# Binder edits at a helical surface of a Streptomyces DUF6221 protein

The target was a DUF6221 family protein from Streptomyces, possibly a single domain of it. Its site was a helical surface mixing hydrophobic, polar and charged side chains, faced by the third and fourth helices of a 79-residue minibinder. All structures and binding effects described here were computed, not measured in a laboratory.

Target sequence: MTAQGEDLLAWLHGAITRAEESARSAAVDPIGRMSRSFAGDAETLRRDIASGRSAQDGRLEYDKGQADALHWASVVLPERMKPLSLHDPASVLRRCAADRKLIAAHPVTRDVITVQPDGTHGFGCAVCHHEDLLTVGDGWCDTLLALAEGYGWTGGER

Starting binder sequence: MTEEQKQKNKEAAKEIAEKYSKGMSQAEVEELEKLLEELVEAASEEDYEKMEEVIKRKIKLFGKSAVPPIDEQFMKLFN

Modelled complex:
């Protein structure tokens, strides 16, 4: 219908898409990469121990301690670190998917009864603006406005 | 991070280093304290490469006993 009636929805989908693209291009699983690095170093030390090189170099007890510490770090530390971050790429993608579900739960419709004196709104939310079995043409619902604000919408059209 | 928060983190790192200092020289305690300060700063900046490096250095210097226990006080350094 009018560009006015569709600008927020198009903007909101674009903002979510940009967040998804940014999350996908972010470094993949830095905590997991750190865990694999520790495990790799532990395995190298264990091979030195098994081959006798650690003992030959006078490092046997030191290398055993190092391998145990690196193994512990590879298993335990990443598990403890994950609850400290809510902004990893997977978390961002889950939030974006949830926000798209919220948008779908608040469909915009132009099949409305206009209650404004001059018909200033020709659309409404089929859920939020539903009164007495009718949809009132009251513009963007508060849910969509709140989502847009959360993504950085500054309210060009209100 | 504020200077107040940096000072609180420094004090907490000192307390943790003292908790795990049995059998260590004063120079070793001071080195552990510095490593814990570096770890907290790297974590606050979400610099995971630096965290990895600091953890490996700590382990190299102190072996098995150098891996920090993750207790309530230590976890607060990451918030």
């Amino acid at each position: 219908m009018t560009a006015q009636g569709e600008d927020l929805l198009a903007w909101l989908h674009g903002a979510i898409t940009r967040a998804e693209e940014s999350a996908r291009s972010a470094a993949v699983d830095p905590i997991g990469r750190m865990s694999r690095s520790f495990a790799g170093d532990a395995e190298t030390l264990r091979r030195d121990i098994a081959s006798g090189r650690s003992a030959q170099d006078g490092r046997l007890e030191y290398d055993k301690g190092q391998a145990d510490a690196l193994h512990w770090a590879s298993v335990v530390l990443p598990e403890r670190m994950k609850p400290l971050s809510l902004h990893d790429p997977a978390s961002v993608l889950r939030r974006c998917a949830a926000d798209r579900k919220l948008i779908a739960a608040h469909p915009v419709t132009r099949d409305v009864i206009t209650v404004q004196p001059d018909g200033t709104h020709g659309f409404g939310c089929a859920v939020c603006h539903h009164e007495d079995l009718l949809t009132v043409g009251d513009g963007w619902c508060d849910t969509l406005l709140a989502l847009a604000e959360g993504y950085g919408w500054t309210g060009g059209e209100r | 991070m504020t200077e107040e928060q940096k000072q609180k983190n420094k004090e907490a790192a000192k307390e943790i280093a003292e908790k795990y200092s049995k059998g260590m020289s004063q120079a070793e305690v001071e080195e552990l304290e510095k490593l814990l300060e570096e770890l907290v700063e790297a974590a606050s900046e979400e610099d995971y490469e630096k965290m990895e490096e600091v953890i490996k250095r700590k382990i190299k210097l102190f072996g098995k006993s150098a891996v920090p226990p993750i207790d309530e006080q230590f976890m607060k350094l990451f918030n």

Each candidate was made from, and compared with, the parent sequence, meaning the best design up to that point.

## The fourth helix, facing target Trp72 and Met81

The first candidate had lysine in place of binder Val67, which lay against target Ala69 and Trp72. Computed binding went down, and the edit was dropped. The variant could not be placed reliably on the target, perhaps because a charged side chain suited this nonpolar patch poorly.

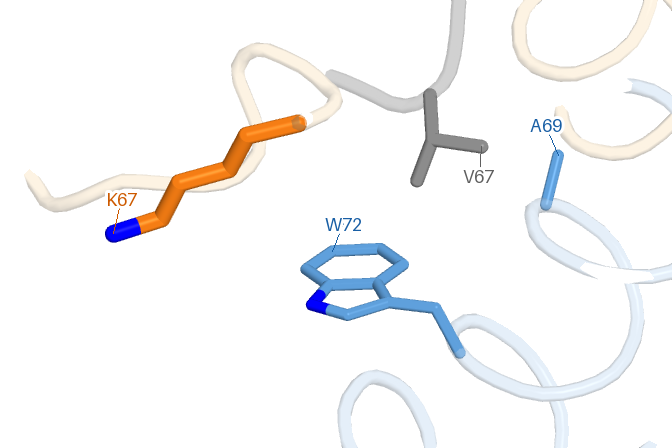
Lysine in place of Val67, overlaid on the earlier pose beside Ala69 and Trp72, with the old side chain gray, the new one orange and target residues blue. Each close-up shows one of several predicted models, with close polar atoms joined by dashes; a bond that most other predictions lack is treated as absent in the text.

Next came lysine in place of binder Pro68, which only grazed target Trp72. Predicted binding was stronger, and this candidate became the parent sequence. Lys68 rested against Trp72, and binder Asp71 also gained contact with it. Lysine's long hydrocarbon stem may have covered the indole ring better, and removing proline may have eased the helix.

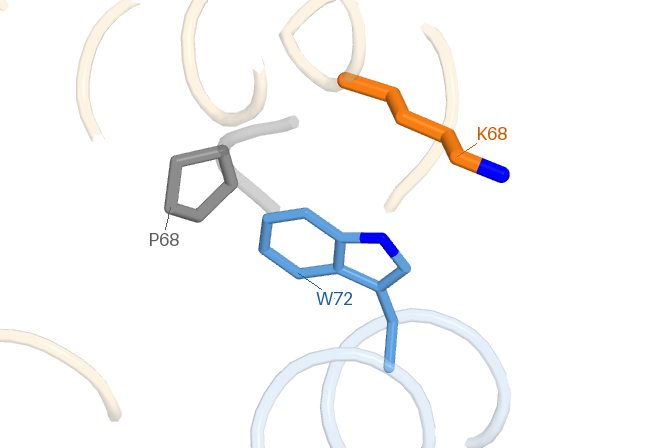
Lysine in place of Pro68, with target Trp72.

Methionines were then put in place of binder Gln73 and Phe74, neither of which touched the target consistently. Computed binding went up sharply, and both edits were carried forward. Met73 made no lasting contact, but Met74 reached target Leu77, Arg80 and Met81. Binder Tyr48 gained target Met34 and Met81, binder Lys56 settled closer against target Ser37, and binder Met75 lost target Leu77. A flexible side chain at 74 plausibly fitted where a rigid ring had not, although neither edit was tested alone.

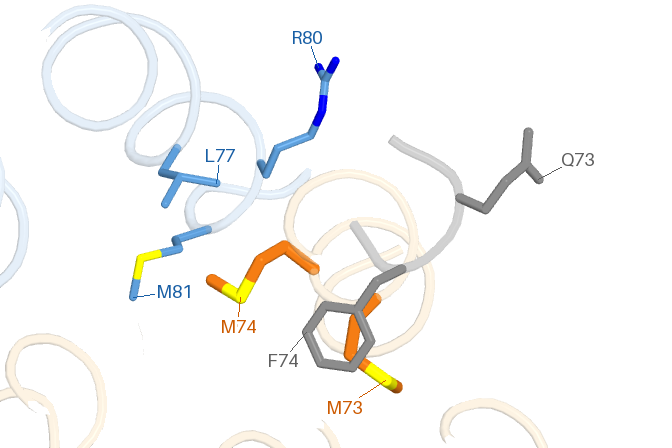
Methionines in place of Gln73 and Phe74, with target Leu77, Arg80 and Met81.

## The third helix and its edges

One candidate carried leucine in place of binder Lys58, which had no lasting contact with the target. The edit was predicted to be helpful and joined the parent sequence. Leu58 also stayed off the target, so contacts did not explain the gain; an effect on the binder's own fold was possible.

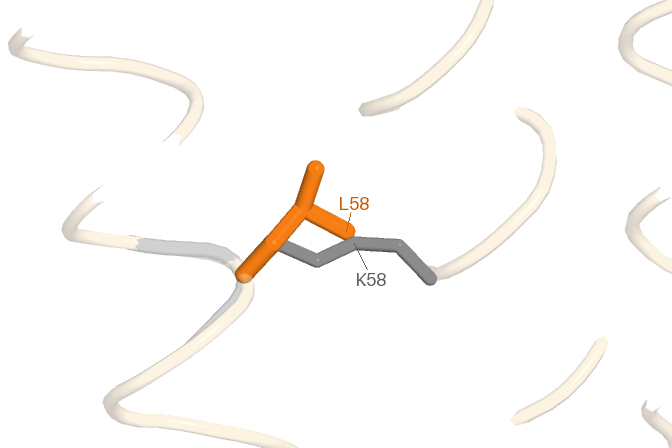
Leucine in place of Lys58, with no target residue near enough to draw.

Leucine was also tried in place of binder Lys60, which shared a backbone hydrogen bond with target Tyr62. Predicted binding was essentially unchanged, and the edit was not kept. The backbone bond now went to target Gln66, suggesting that the lysine side chain mattered little.

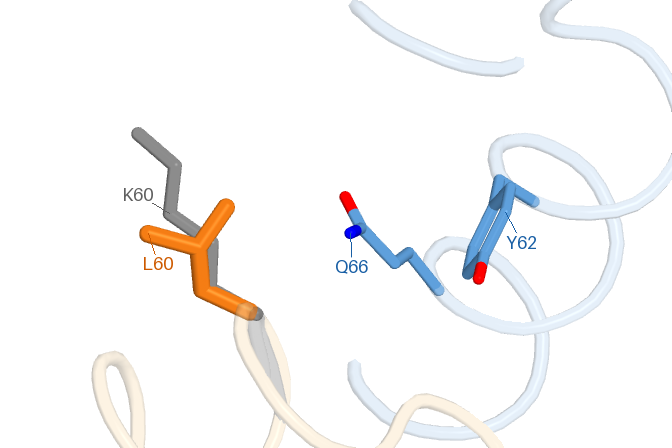
Leucine in place of Lys60, with target Tyr62 and Gln66.

Another candidate had phenylalanine in place of binder Tyr48, whose side chain met target Pro30, Ile31, Met34 and Met81. This was predicted to be harmless, but the parent sequence was retained. Phe48 kept these partners except Ile31, so the ring appeared more important than its hydroxyl.

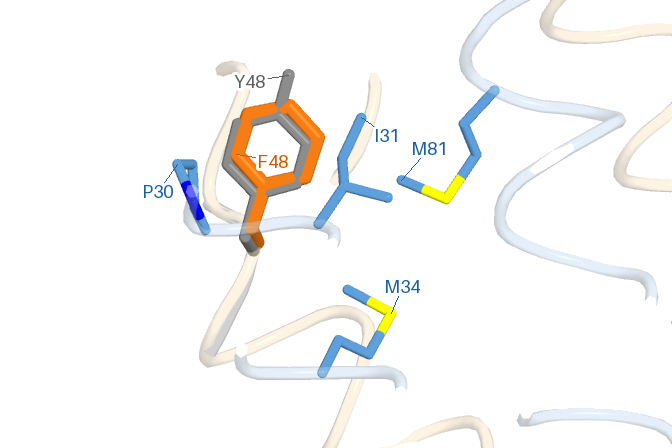
Phenylalanine in place of Tyr48, with target Pro30, Ile31, Met34 and Met81.

With leucine in place of binder Met51, a neighbour of target Met81, computed binding held level, and methionine stayed. Leu51 only brushed target Met34 and Met81, implying that close contact here was dispensable.

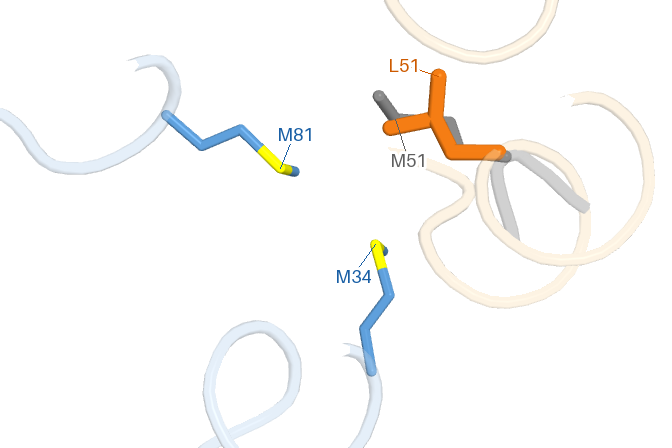
Leucine in place of Met51, with target Met34 and Met81.

## The middle of the interface

A double edit put aspartate in place of binder Glu52 and asparagine in place of binder Ile70. Glu52 had touched target Met34 and Phe38 and hydrogen-bonded to Ser37, while Ile70 had contacted target Trp72 and Leu77. Predicted binding was much weaker, and both edits were discarded. No dependable bound arrangement emerged. Shortened reach at 52, a polar amide against hydrophobic residues at 70, or both could have been responsible.

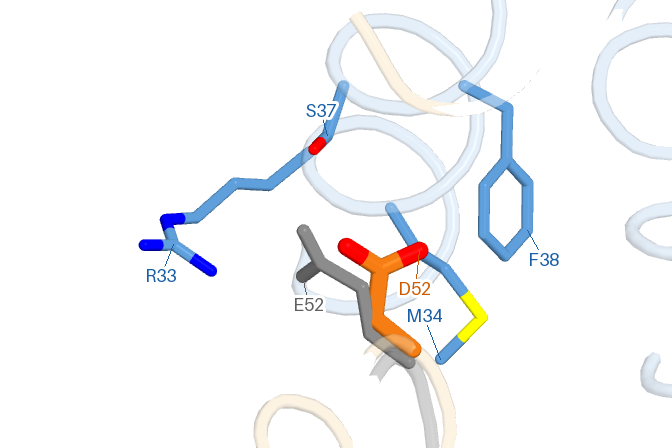
Aspartate in place of Glu52, overlaid on the earlier pose beside target Arg33, Met34, Ser37 and Phe38.

Isoleucine in place of binder Val67, beside target Ala69 and Trp72, was predicted to be harmless and was not adopted. Ile67 kept both contacts. Taken with the lysine result, this suggested a preference for nonpolar character, with some latitude in size.

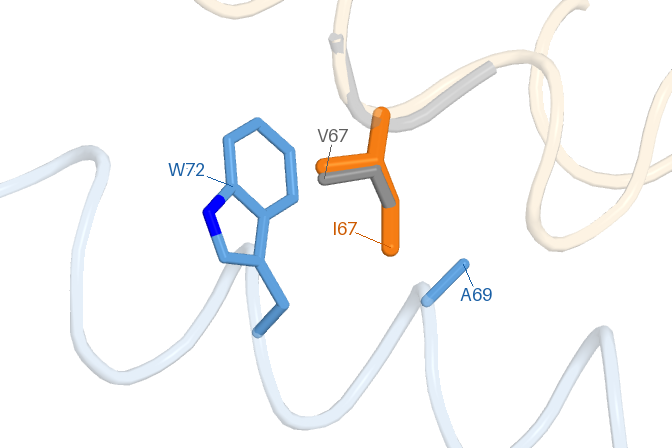
Isoleucine in place of Val67, with target Ala69 and Trp72.

The following candidate had tyrosine in place of binder Ile59, which sat against target Gln66, Ala69 and Leu70. Computed binding went down steeply, and isoleucine stayed. Tyr59 kept Ala69 and Leu70 but exchanged Gln66 for Ala73, while binder Tyr48 lost target Ile31 and binder Ile70 lost target Trp72. The hydroxyl may have been hard to accommodate in these largely nonpolar surroundings.

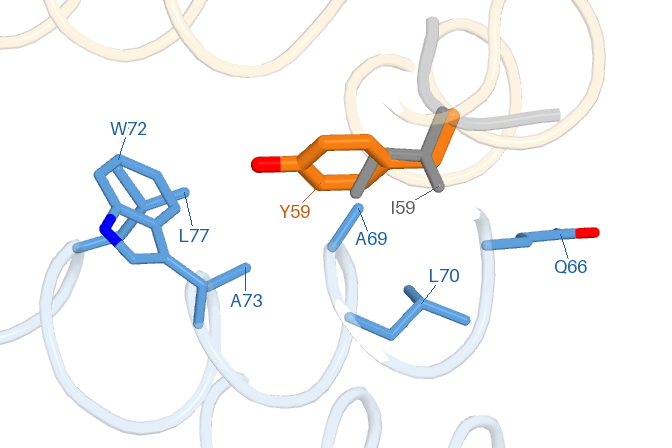
Tyrosine in place of Ile59, with target Gln66, Ala69, Leu70, Trp72, Ala73 and Leu77.

Valine in place of binder Ile70, which touched target Trp72 and Leu77, left predicted binding about the same and was not carried forward. Val70 reached both residues, so a smaller branched hydrophobic side chain apparently sufficed.

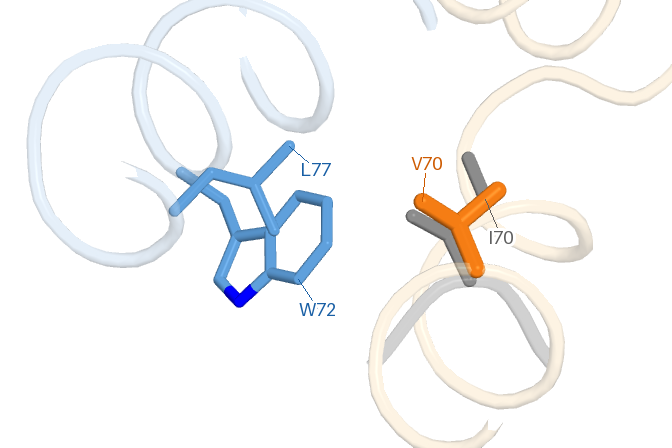
Valine in place of Ile70, with target Trp72 and Leu77.

Methionine in place of binder Ile55 was combined with glutamate in place of binder Asp71. Ile55 had lain against target Phe38 and Leu77; Asp71 had touched target Trp72 and formed a salt bridge with Arg80. The pair was predicted to be harmful and was dropped. Both new residues kept those partners, and binder Lys60 gained a backbone hydrogen bond with target Gln66. However, binder Tyr48, Lys56 and Met75 lost close contact with target Ile31, Ser37 and Arg80, respectively. Either longer side chain might have nudged the binder out of position.

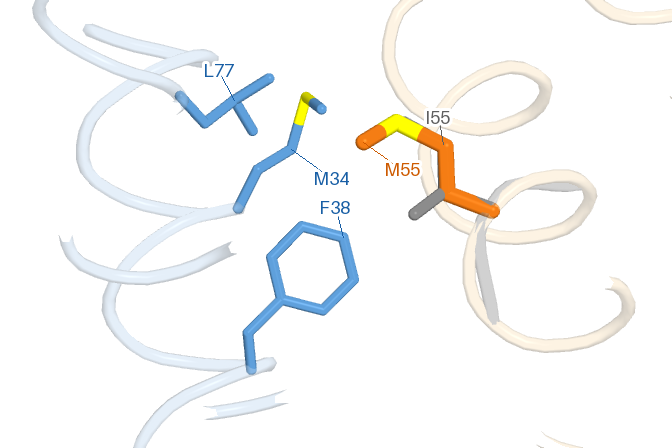
Methionine in place of Ile55, with target Met34, Phe38 and Leu77.

## The flanks of the interface and the end of the third helix

Aspartate was placed at binder position 75, in place of the Met75 that leaned on target Arg80. Computed binding hardly moved, and the parent sequence stood. Asp75 formed a salt bridge with Arg80, which may simply have offset the lost nonpolar contact.

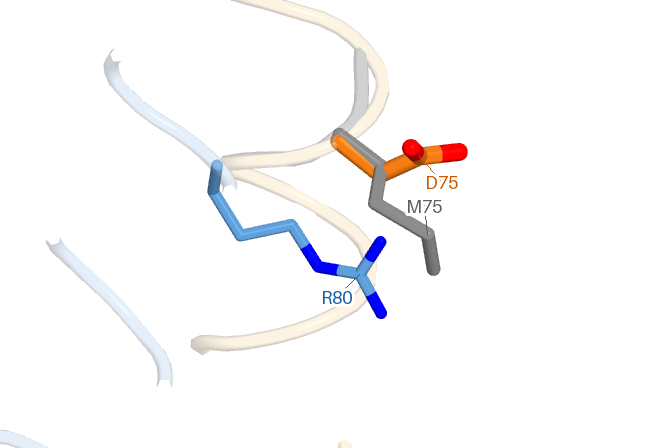
Aspartate in place of Met75, with target Arg80.

Phenylalanine in place of binder Ile59, next to target Gln66, Ala69 and Leu70, was predicted to be harmless, though it was not retained. Phe59 contacted target Ala69, Leu70, Trp72 and Ala73, and binder Tyr48 again lost target Ile31. Since a ring was tolerated, tyrosine's penalty probably arose from the polarity or added length of its hydroxyl.

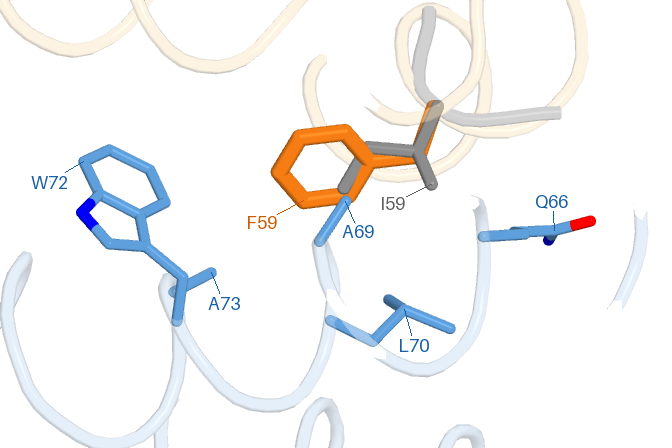
Phenylalanine in place of Ile59, with target Gln66, Ala69, Leu70, Trp72 and Ala73.

Glutamate went in place of binder Lys60, the backbone hydrogen-bond partner of target Tyr62. Predicted binding was similar, and lysine stayed. Glu60 kept that bond, and both it and binder Ile59 gained backbone bonds with target Gln66. Positive, negative and nonpolar residues had all served here, consistent with an interaction that depended little on the side chain.

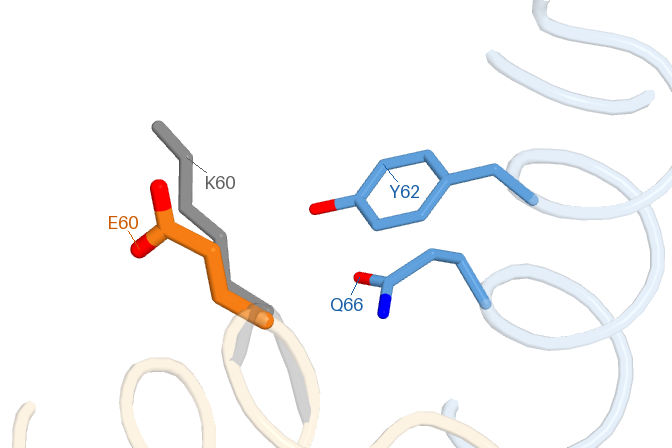
Glutamate in place of Lys60, with target Tyr62 and Gln66.

Glutamate in place of binder Lys56 came together with tyrosine in place of binder Leu61. Lys56 had touched target Ser37 and Phe38, with a hydrogen bond to Ser37 and a salt bridge to Asp41; Leu61 had just skimmed target Tyr62. Predicted binding was far weaker, and neither edit was kept. Glu56 retained only the Phe38 contact and brought negative charge near Asp41, while Tyr61 made no consistent contact. Binder Met74 lost target Met81, although binder Ile59 and Phe78 gained target Gln66 and Leu84, respectively, the former through a backbone bond. Repulsion replacing a salt bridge was the likeliest cause, but the tyrosine could not be excluded.

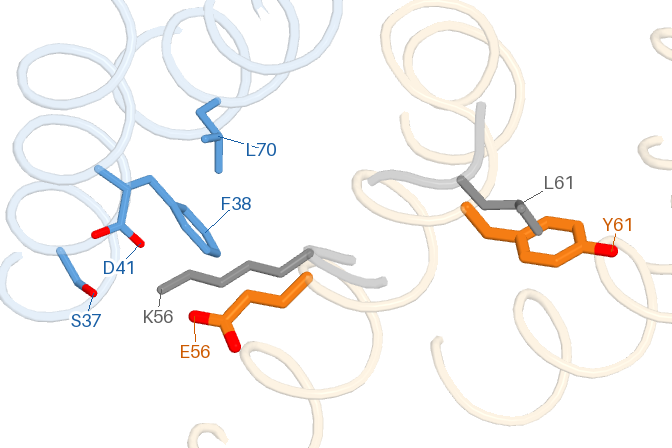
Glutamate in place of Lys56 and tyrosine in place of Leu61, with target Ser37, Phe38, Asp41 and Leu70.

A further candidate had glycine in place of binder Glu52, the partner of target Met34, Ser37 and Phe38, and leucine in place of binder Phe78, which touched target Met81. Computed binding went down, and the pair was set aside. Gly52 lacked the Ser37 hydrogen bond and scarcely reached Met34 and Phe38, while Leu78 shifted to target Arg80 and Leu84. Lost contacts at either position, or glycine's tendency to loosen helices, could have explained the decline.

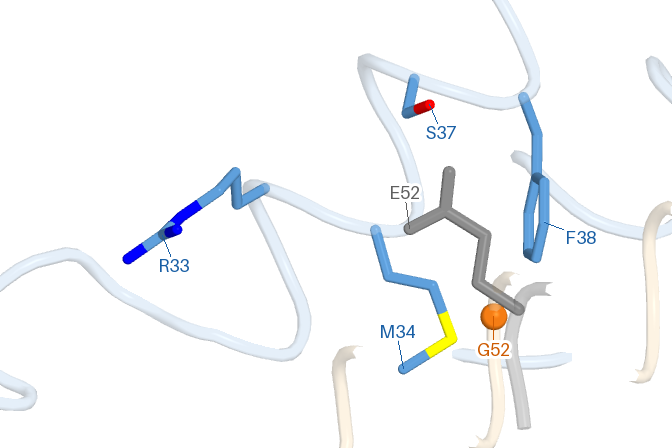
Glycine in place of Glu52, with target Arg33, Met34, Ser37 and Phe38.

## The complex as a whole

The best design carried leucine in place of Lys58, lysine in place of Pro68, and methionines in place of Gln73 and Phe74. Its predicted binding was far stronger than that of the starting binder, and its interface was modelled with confidence.

Final binder sequence: MTEEQKQKNKEAAKEIAEKYSKGMSQAEVEELEKLLEELVEAASEEDYEKMEEVIKRLIKLFGKSAVKPIDEMMMKLFN

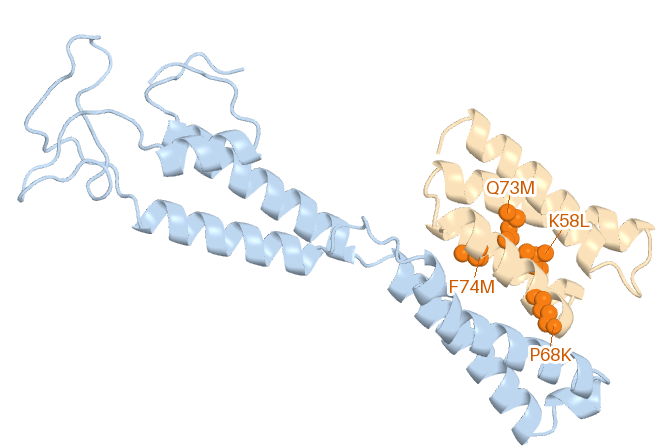
The final complex, with the target pale blue, the binder pale orange and side chains that differ from the start as orange spheres.

The predictions favored a hydrophobic core at binder positions 55, 59, 67 and 70, covering target Phe38, Ala69, Leu70, Trp72 and Leu77. Isoleucine or phenylalanine suited 59, and valine or isoleucine suited 67 and 70. They also favored lysine over proline at 68, beside target Trp72, and the methionine pair at 73 and 74, with the latter reaching target Leu77 and Met81. Leucine was preferred at 58, off the interface, and either aromatic residue tried served at 48.

Around this core, the best model paired binder Glu52 with target Ser37, and binder Lys56, Lys64 and Asp71 with target Asp41, Asp68 and Arg80, respectively. Binder positions 51, 60 and 75 tolerated the changes tried. The predictions argued against lysine at 67 and tyrosine at 59 and, less certainly because these came in paired edits, against shortening Glu52, negative charge at 56, a polar residue at 70, leucine at 78, or longer side chains at 55 and 71.